Side-chain replacements in a nanobody against a bacterial YybH family protein

Target, a YybH family protein: MDSIDTLADAYALAVYEKDEAAFLSLYDMDVLVFDAWGPWSYEGRDAWAAMVRDWFASLGEERVKVTFTPEKSLVGDDWAVWCATTRYAAVAPSGEELRALENRTSWSLRRRDGRWRIVHEHSSGPADFETLKVTLHRP

Starting nanobody, numbered sequentially along the chain: QVQLQESGGGLVQPGGSLRLSCAASGSSIRYAALGWYRQAPGKQRELVAAISSVGNTDYADSVKGRFTISRDNAKNTVYLQMNSLKPEDTAVYYCTALYPYSLKEYWGQGTQVTVSS

Predicted complex (target, then binder):
Amino acid sequence: MDSIDTLADAYALAVYEKDEAAFLSLYDMDVLVFDAWGPWSYEGRDAWAAMVRDWFASLGEERVKVTFTPEKSLVGDDWAVWCATTRYAAVAPSGEELRALENRTSWSLRRRDGRWRIVHEHSSGPADFETLKVTLHRP
Amino acid sequence: QVQLQESGGGLVQPGGSLRLSCAASGSSIRYAALGWYRQAPGKQRELVAAISSVGNTDYADSVKGRFTISRDNAKNTVYLQMNSLKPEDTAVYYCTALYPYSLKEYWGQGTQVTVSS
């Protein structure tokens, strides 16, 4: 039986290892993703997988270290909402941090067969109303 | 690892046209933001045109109405159509790609464009 905390740890590990299969196993087959970047939405795990594949392929020898700072959760028996500030840090093979950004992540989670999976992910940074530029660091 | 290779540069008369191409390998450009920069001798590198993964474009004031950026995701290629060329457009032109969450901008080797009478 996994927990929501272990889901966040599995997310971070899968990204660091560039393990596409492990990463996508966290998502429901019919997931809806409103990502901070790119198209309006990704509908279904296959559409999201295409972005993830391109992302991991683009990293070369660098890795991304993901850190969640939990903000709020509402947990029922088989549904949950989980929200965090998410930090993505590019690291060199030496382990040196090169660059980082932050956004806000909300997960809608469903529990089936003892496993929590992401059925909806929304990530964003706040946009300035006048300039439409996005803030990528938590103040 | 992403690699970008420009082509289509050369010598052209003022008022002429050129089309630059940039072929990407190592990853699909589908979700990347793409751009063209140029650098003339003795000058700083400047953004010429950009196109987002969803097709939104932006241009330097000096090229608006004359240059058009486009992308063909199926061919993994970004283009710069340059019309009404001026001697001031003479520069090395570089294509770029920026991927979500990679936090890294990839650069091509550059292609020379020379506009002279």
């Amino acid at each position: 039986m996994d927990s929501i905390d272990t889901l966040a740890d599995a997310y971070a590990l899968a990204v660091y290892e560039k393990d596409e299969a492990a990463f996508l196993s966290l998502y429901d087959m019919d997931v809806l993703v409103f990502d901070a970047w790119g198209p309006w939405s990704y509908e279904g795990r296959d559409a999201w997988a295409a972005m993830v594949r391109d992302w991991f392929a683009s990293l070369g020898e660098e890795r991304v270290k993901v850190t969640f700072t939990p903000e709020k959760s509402l947990v029922g028996d088989d549904w949950a909402v989980w929200c965090a500030t998410t930090r993505y840090a590019a690291v060199a093979p030496s382990g040196e941090e090169l660059r980082a950004l932050e956004n806000r992540t909300s997960w809608s989670l469903r529990r089936r067969d003892g496993r929590w999976r992401i059925v909806h992910e929304h990530s964003s940074g706040p946009a300035d109303f006048e300039t439409l530029k996005v803030t990528l660091h938590r103040p | 690892q992403v690699q970008l290779q420009e082509s289509g540069g050369g010598l052209v008369q003022p008022g002429g046209s050129l089309r630059l191409s940039c072929a990407a390998s190592g990853s699909s450009i589908r979700y990347a933001a793409l751009g063209w920069y140029r650098q003339a001798p003795g000058k700083q590198r400047e953004l010429v045109a950009a196109i987002s993964s969803v097709g939104n474009t932006d241009y330097a004031d000096s090229v608006k109405g004359r240059f058009t950026i486009s992308r063909d995701n199926a061919k993994n290629t970004v283009y710069l159509q340059m019309n009404s060329l001026k001697p001031e457009d003479t520069a090395v032109y570089y294509c770029t790609a920026l991927y979500p969450y990679s936090l890294k901008e990839y650069w091509g080797q550059g292609t020379q464009v020379t506009v002279s009478s």

All structures and changes in binding are computational predictions rather than measurements.

The first variant combines Y31L in CDR1 with Y99D, P100T and Y106T in CDR3. Binder Tyr31 lies against target Pro39, Tyr42, Ala50, Met51 and Asp54, Pro100 touches target Trp37, and Tyr99 and Tyr106 engage target Ser58. In terms of predicted binding, the set makes the binder far inferior to the starting design, which remains the incumbent. The variant cannot be placed reliably on the target. Losing so much ring surface may be responsible, but no single replacement can be blamed.

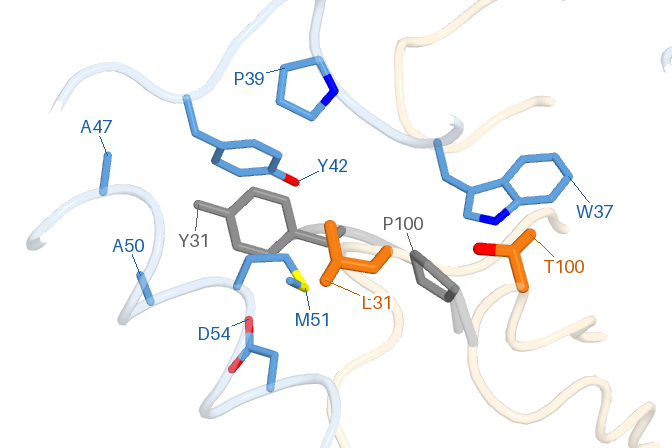
Y31L and P100T, with old side chains gray and new ones orange, beside target residues in blue, including Trp37, Tyr42 and Met51. Only one of the repeated predictions is pictured each time, with dashes for its possible hydrogen bonds; the text counts only contacts that most of the models share.

Y106H changes the CDR3 tyrosine that hydrogen bonds to the backbone of target Ser58. Carrying it, the binder is predicted to bind better than the incumbent and takes its place. His106 keeps the same bond with a smaller polar ring, so the contacts do not explain the gain.

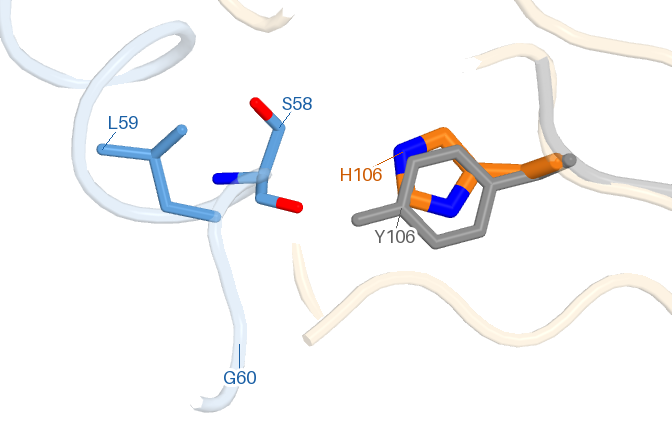
Y106H beside target Ser58, Leu59 and Gly60.

S102L replaces a CDR3 serine that hydrogen bonds to target Ser58 and, through its backbone, to target Arg99. With this variant, binding is expected to decrease sharply, and the incumbent stays. Leu102 trades the Ser58 bond for contact with target Val64 and Ala90, while binder Ser27 switches its bond from target Asp54 to Ala57. The loop as it stands may accommodate leucine only by shifting the binder.

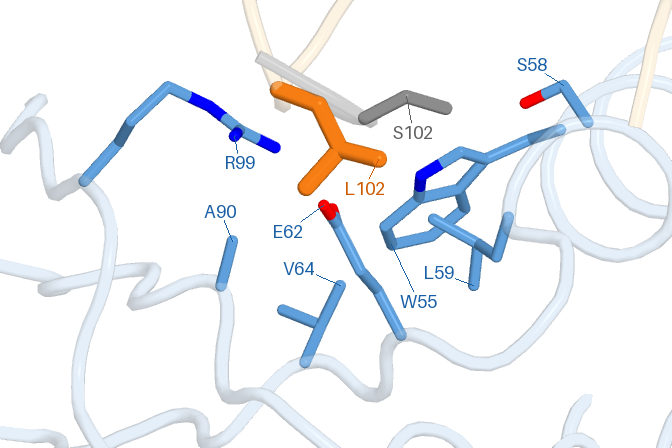
S102L among target Ser58, Val64, Ala90 and Arg99.

L103F alters the next CDR3 residue, which rests on target Arg99, Ala100 and Leu101. The replacement is predicted to leave the binder about as potent as the incumbent and is not kept. Phe103 retains Leu101 and the backbone bond to Arg99 and reaches target Trp37, apparently exchanging one nonpolar contact for another.

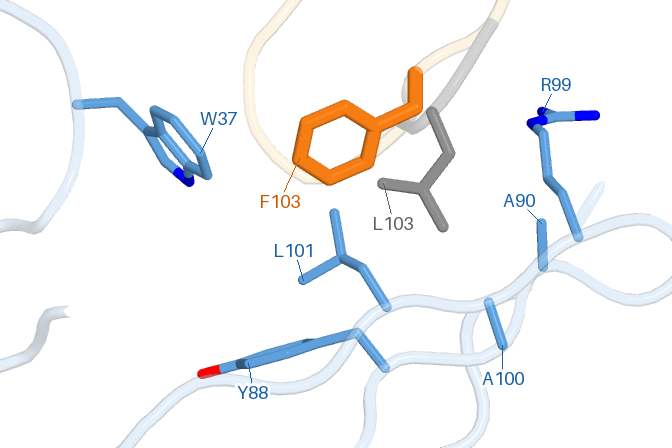
L103F near target Trp37, Arg99, Ala100 and Leu101.

P100A removes the CDR3 proline ring that sits against target Trp37. It leaves the modelled hold on the target about as it was, and proline stays. Ala100 still touches Trp37, suggesting that a small nonpolar side chain is enough here.

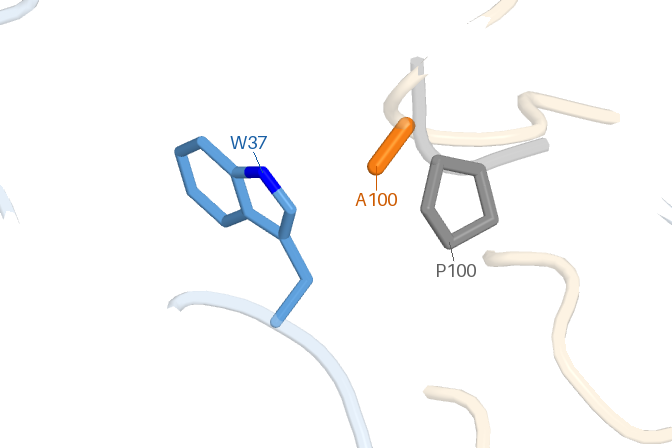
P100A against target Trp37.

The next variant tries Y99W, at a CDR3 tyrosine that in the incumbent lies on target Asp54 and Ser58. Binding rises, per model, and this variant becomes the incumbent. Trp99 meets the same helical residues, perhaps covering them more fully with its broader ring. Binder Ser27 also gains contact with Ser58, while binder Ser28 loses a bond to Asp54.

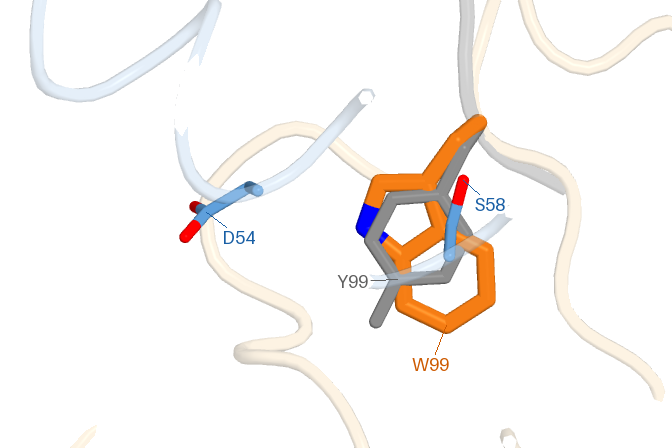
Y99W over target Asp54 and Ser58.

S102L is now made alongside Trp99, where binder Ser102 only grazes target residues such as Ser58, Ala90 and Arg99. For binding the target, the replacement is predicted to make the binder far inferior to the incumbent, which stands. Leu102 reaches target Val64, Tyr88, Ala89, Ala90, Ala100 and Leu101. However, binder Tyr101 loses target Met51 and its backbone bond to target Trp55, and binder Leu103 loses Ala89. The adjacent leucines may be competing for one patch.

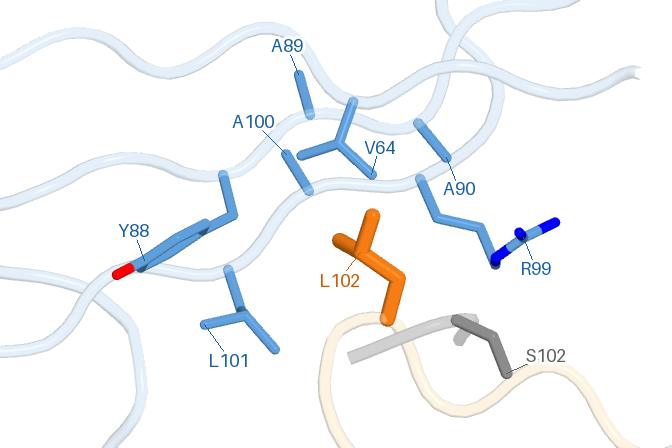
S102L, with the old binder laid onto the new pose, near target Val64, Tyr88, Ala89 and Leu101.

V54E puts a charge in CDR2, where valine touches target Pro39. Carrying it, the binder is essentially unchanged in computed binding, so valine is retained. Glu54 contacts target Gly38 and Pro39, plausibly through its carbon stem, leaving the carboxylate in water.

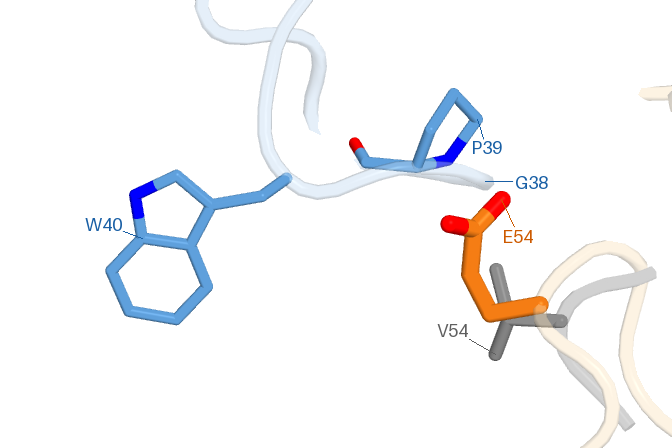
V54E beside target Gly38, Pro39 and Trp40.

S27G strips a CDR1 side chain that hydrogen bonds to the backbone of target Asp54 and touches target Ala57 and Ser58. Binding is expected to decrease relative to the incumbent, and the replacement is dropped. Gly27 makes no lasting contact, which suggests that the hydroxyl helps tether CDR1 to the target helix.

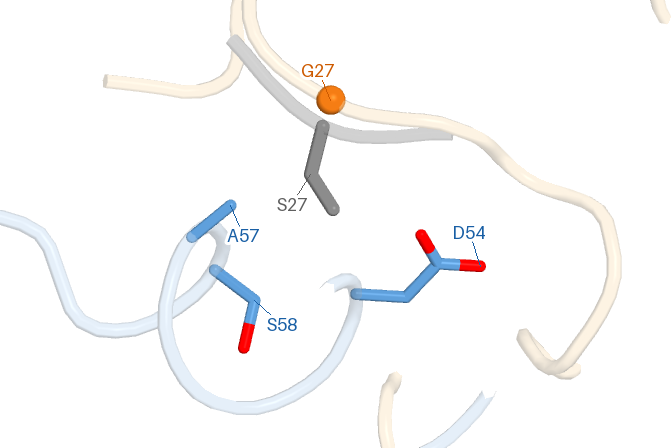
S27G near target Asp54, Ala57 and Ser58.

Y101L replaces the CDR3 tyrosine that hydrogen bonds to target Asp35 and nests among target Trp37, Met51, Trp55 and Tyr88. In the model, it renders the binder less potent than the incumbent and is set aside. Leu101 keeps the aromatic neighbours but loses Asp35 and Met51. It seems to fill part of the pocket while lacking tyrosine's reach and hydroxyl.

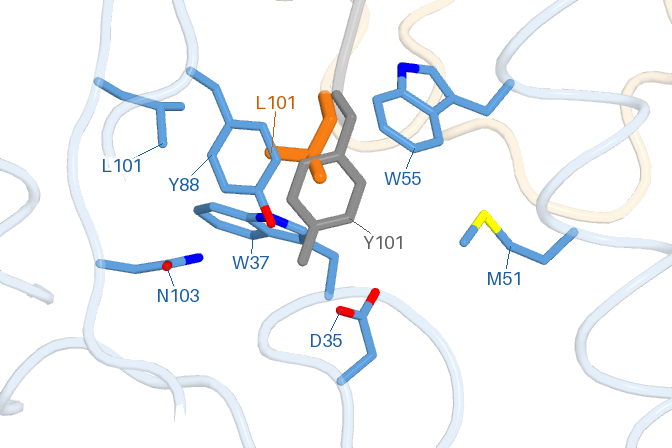
Y101L among target Asp35, Trp37, Met51, Trp55 and Tyr88.

Y101N puts a short amide in place of the same pocket tyrosine. It leaves the predicted hold much looser than the incumbent's, so Tyr101 stays. Asn101 hydrogen bonds to target Trp37 and still meets Trp55, but loses target Asp35, Met51 and Tyr88. Its poorer showing than leucine suggests that nonpolar bulk matters in this pocket.

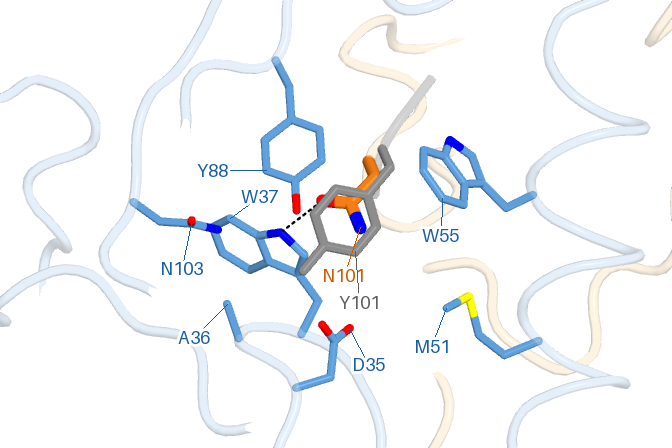
Y101N among target Asp35, Trp37, Trp55 and Tyr88.

Next comes L103D, at the CDR3 leucine now spanning target Tyr88, Ala89, Arg99, Ala100 and Leu101. Binding drops steeply, per model, and the incumbent remains. Of these, Asp103 keeps only Arg99 and Leu101, with no salt bridge, and binder Tyr101 loses its backbone bond to target Trp55. A carboxylate is probably costly to bury against these largely nonpolar strands.

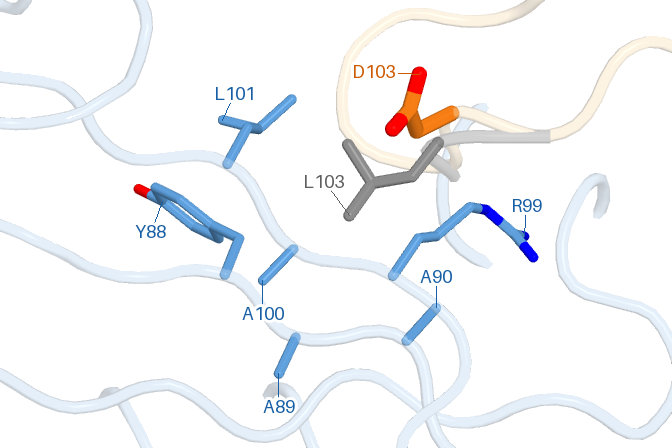
L103D beside target Tyr88, Ala89, Arg99 and Leu101.

S53Y enlarges a CDR2 serine that only brushes target Gly38 and Pro39. In terms of modelled binding, it makes the binder far inferior to the incumbent and is discarded. Tyr53 hydrogen bonds to the backbones of target Gly38 and Trp40, but binder Val54 loses Pro39. Binder Arg30 gains a bond to target Ala50 and a salt bridge with target Asp54, while nearing target Arg53. That repulsion, or crowding, may outweigh the new bonds.

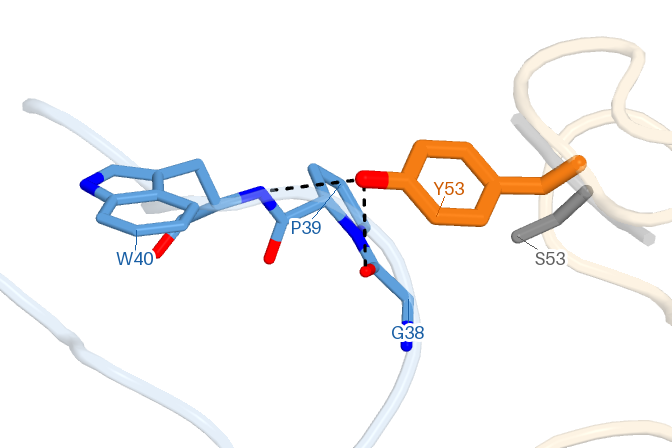
S53Y against target Gly38, Pro39 and Trp40.

S28G, S53K, Y101S and L103H together span all three CDRs. Binder Ser28 skims target Asp54, Ser53 skims target Gly38 and Pro39, Tyr101 fills the aromatic pocket, and Leu103 covers the target strands. Carrying these, the binder is predicted to be severely impaired, and the incumbent stays. No dependable binding arrangement emerges. Polar residues at 101 and 103 are plausible causes, though neither is isolated here.

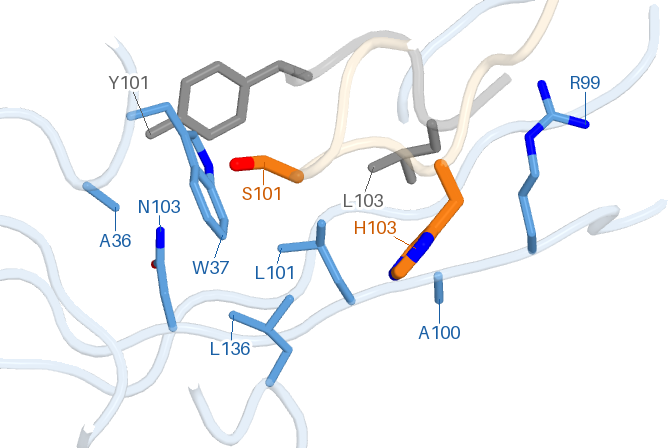
Y101S and L103H, laid onto the earlier design's pose, near target Trp37, Arg99 and Leu101.

L98R, S102L, L103G and H106Y all fall in CDR3. Binder Leu98 has no persistent target contact, Ser102 makes only glancing ones, Leu103 covers the strands, and His106 bonds to the backbone of target Ser58. With this variant, binding is expected to increase, and it becomes the incumbent.

Leu102 now lies on target Tyr88, Ala89, Ala90, Arg99, Ala100 and Leu101, with a backbone bond to Arg99. Gly103 hardly meets the target, and Arg98 has no steady partner there. Tyr106 both bonds to and leans on Ser58, and binder Lys104 gains target Leu59 and Glu62, although binder Val2 and Ser27 lose some helix contact. Since S102L alone fares badly, glycine may make room for Leu102 to take over its neighbour's role, but the gain belongs to the set as a whole.

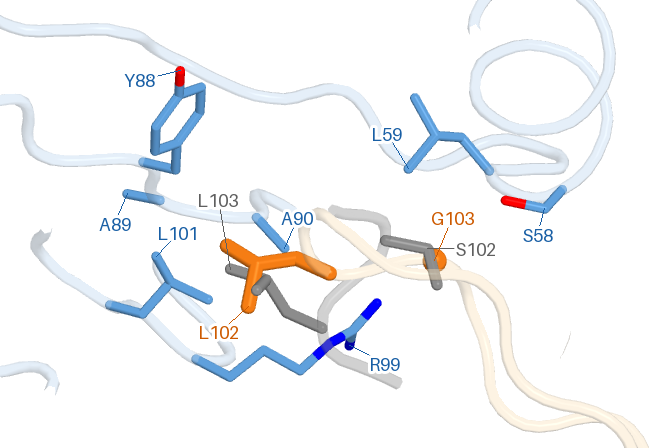
S102L and L103G near target Ser58, Tyr88, Ala90, Arg99 and Leu101.

G26I and S28Y in CDR1 come with P100V and Y101E in CDR3. Binder Gly26 and Ser28 lightly touch target Ala57 and Asp54 respectively, Pro100 meets target Trp37, and Tyr101 bonds to target Asp35. The set is predicted to render the binder far less potent than the incumbent and is not adopted. Its placement is uncertain. Glutamate in a nonpolar pocket beside Asp35 is a likely liability, though the other replacements may contribute.

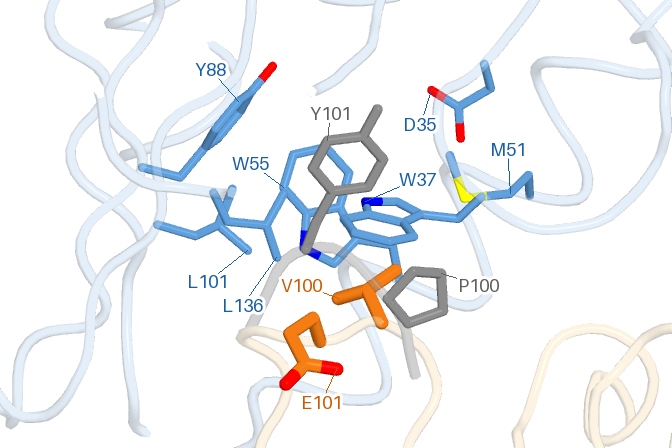
Y101E and P100V, laid onto the earlier design's pose, near target Asp35, Trp37 and Trp55.

The best design overall carries L98R, Y99W, S102L and L103G, with Tyr106 restored, and is predicted to bind far better than the start, through a confidently modelled interface.

Final nanobody: QVQLQESGGGLVQPGGSLRLSCAASGSSIRYAALGWYRQAPGKQRELVAAISSVGNTDYADSVKGRFTISRDNAKNTVYLQMNSLKPEDTAVYYCTARWPYLGKEYWGQGTQVTVSS

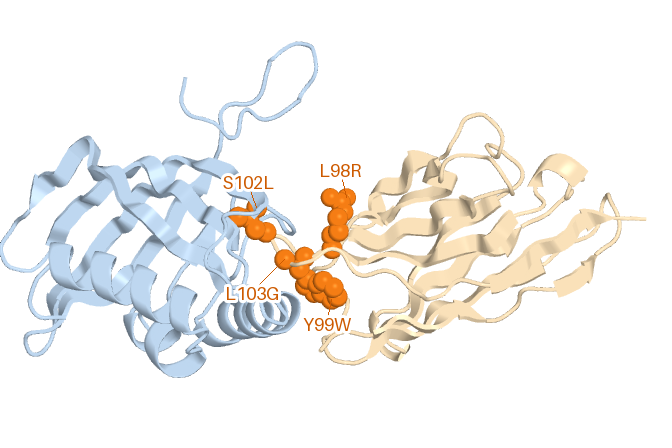
The whole final complex, with the target pale blue, the binder pale orange and side chains that differ from the start as orange spheres.

The predictions favor an interface led by CDR3. Tyrosine suits binder position 101, offering a ring to the target's aromatic pocket and a hydroxyl to its Asp35. Tryptophan is preferred at 99 over the target helix, and proline or alanine serves at 100. The target strands around Tyr88 and Leu101 call for a large nonpolar side chain, from binder position 103 or, in the best design, from Leu102 followed by glycine. Tyrosine or histidine at 106 and serine at 27 supply hydrogen bonds to the helix backbone. Binder Tyr31 and Lys104 add contact, though neither is tested alone, and position 54 tolerates glutamate. The predictions disfavor adjacent leucines at 102 and 103, a short polar residue at 101, aspartate at 103, tyrosine at 53 and glycine at 27.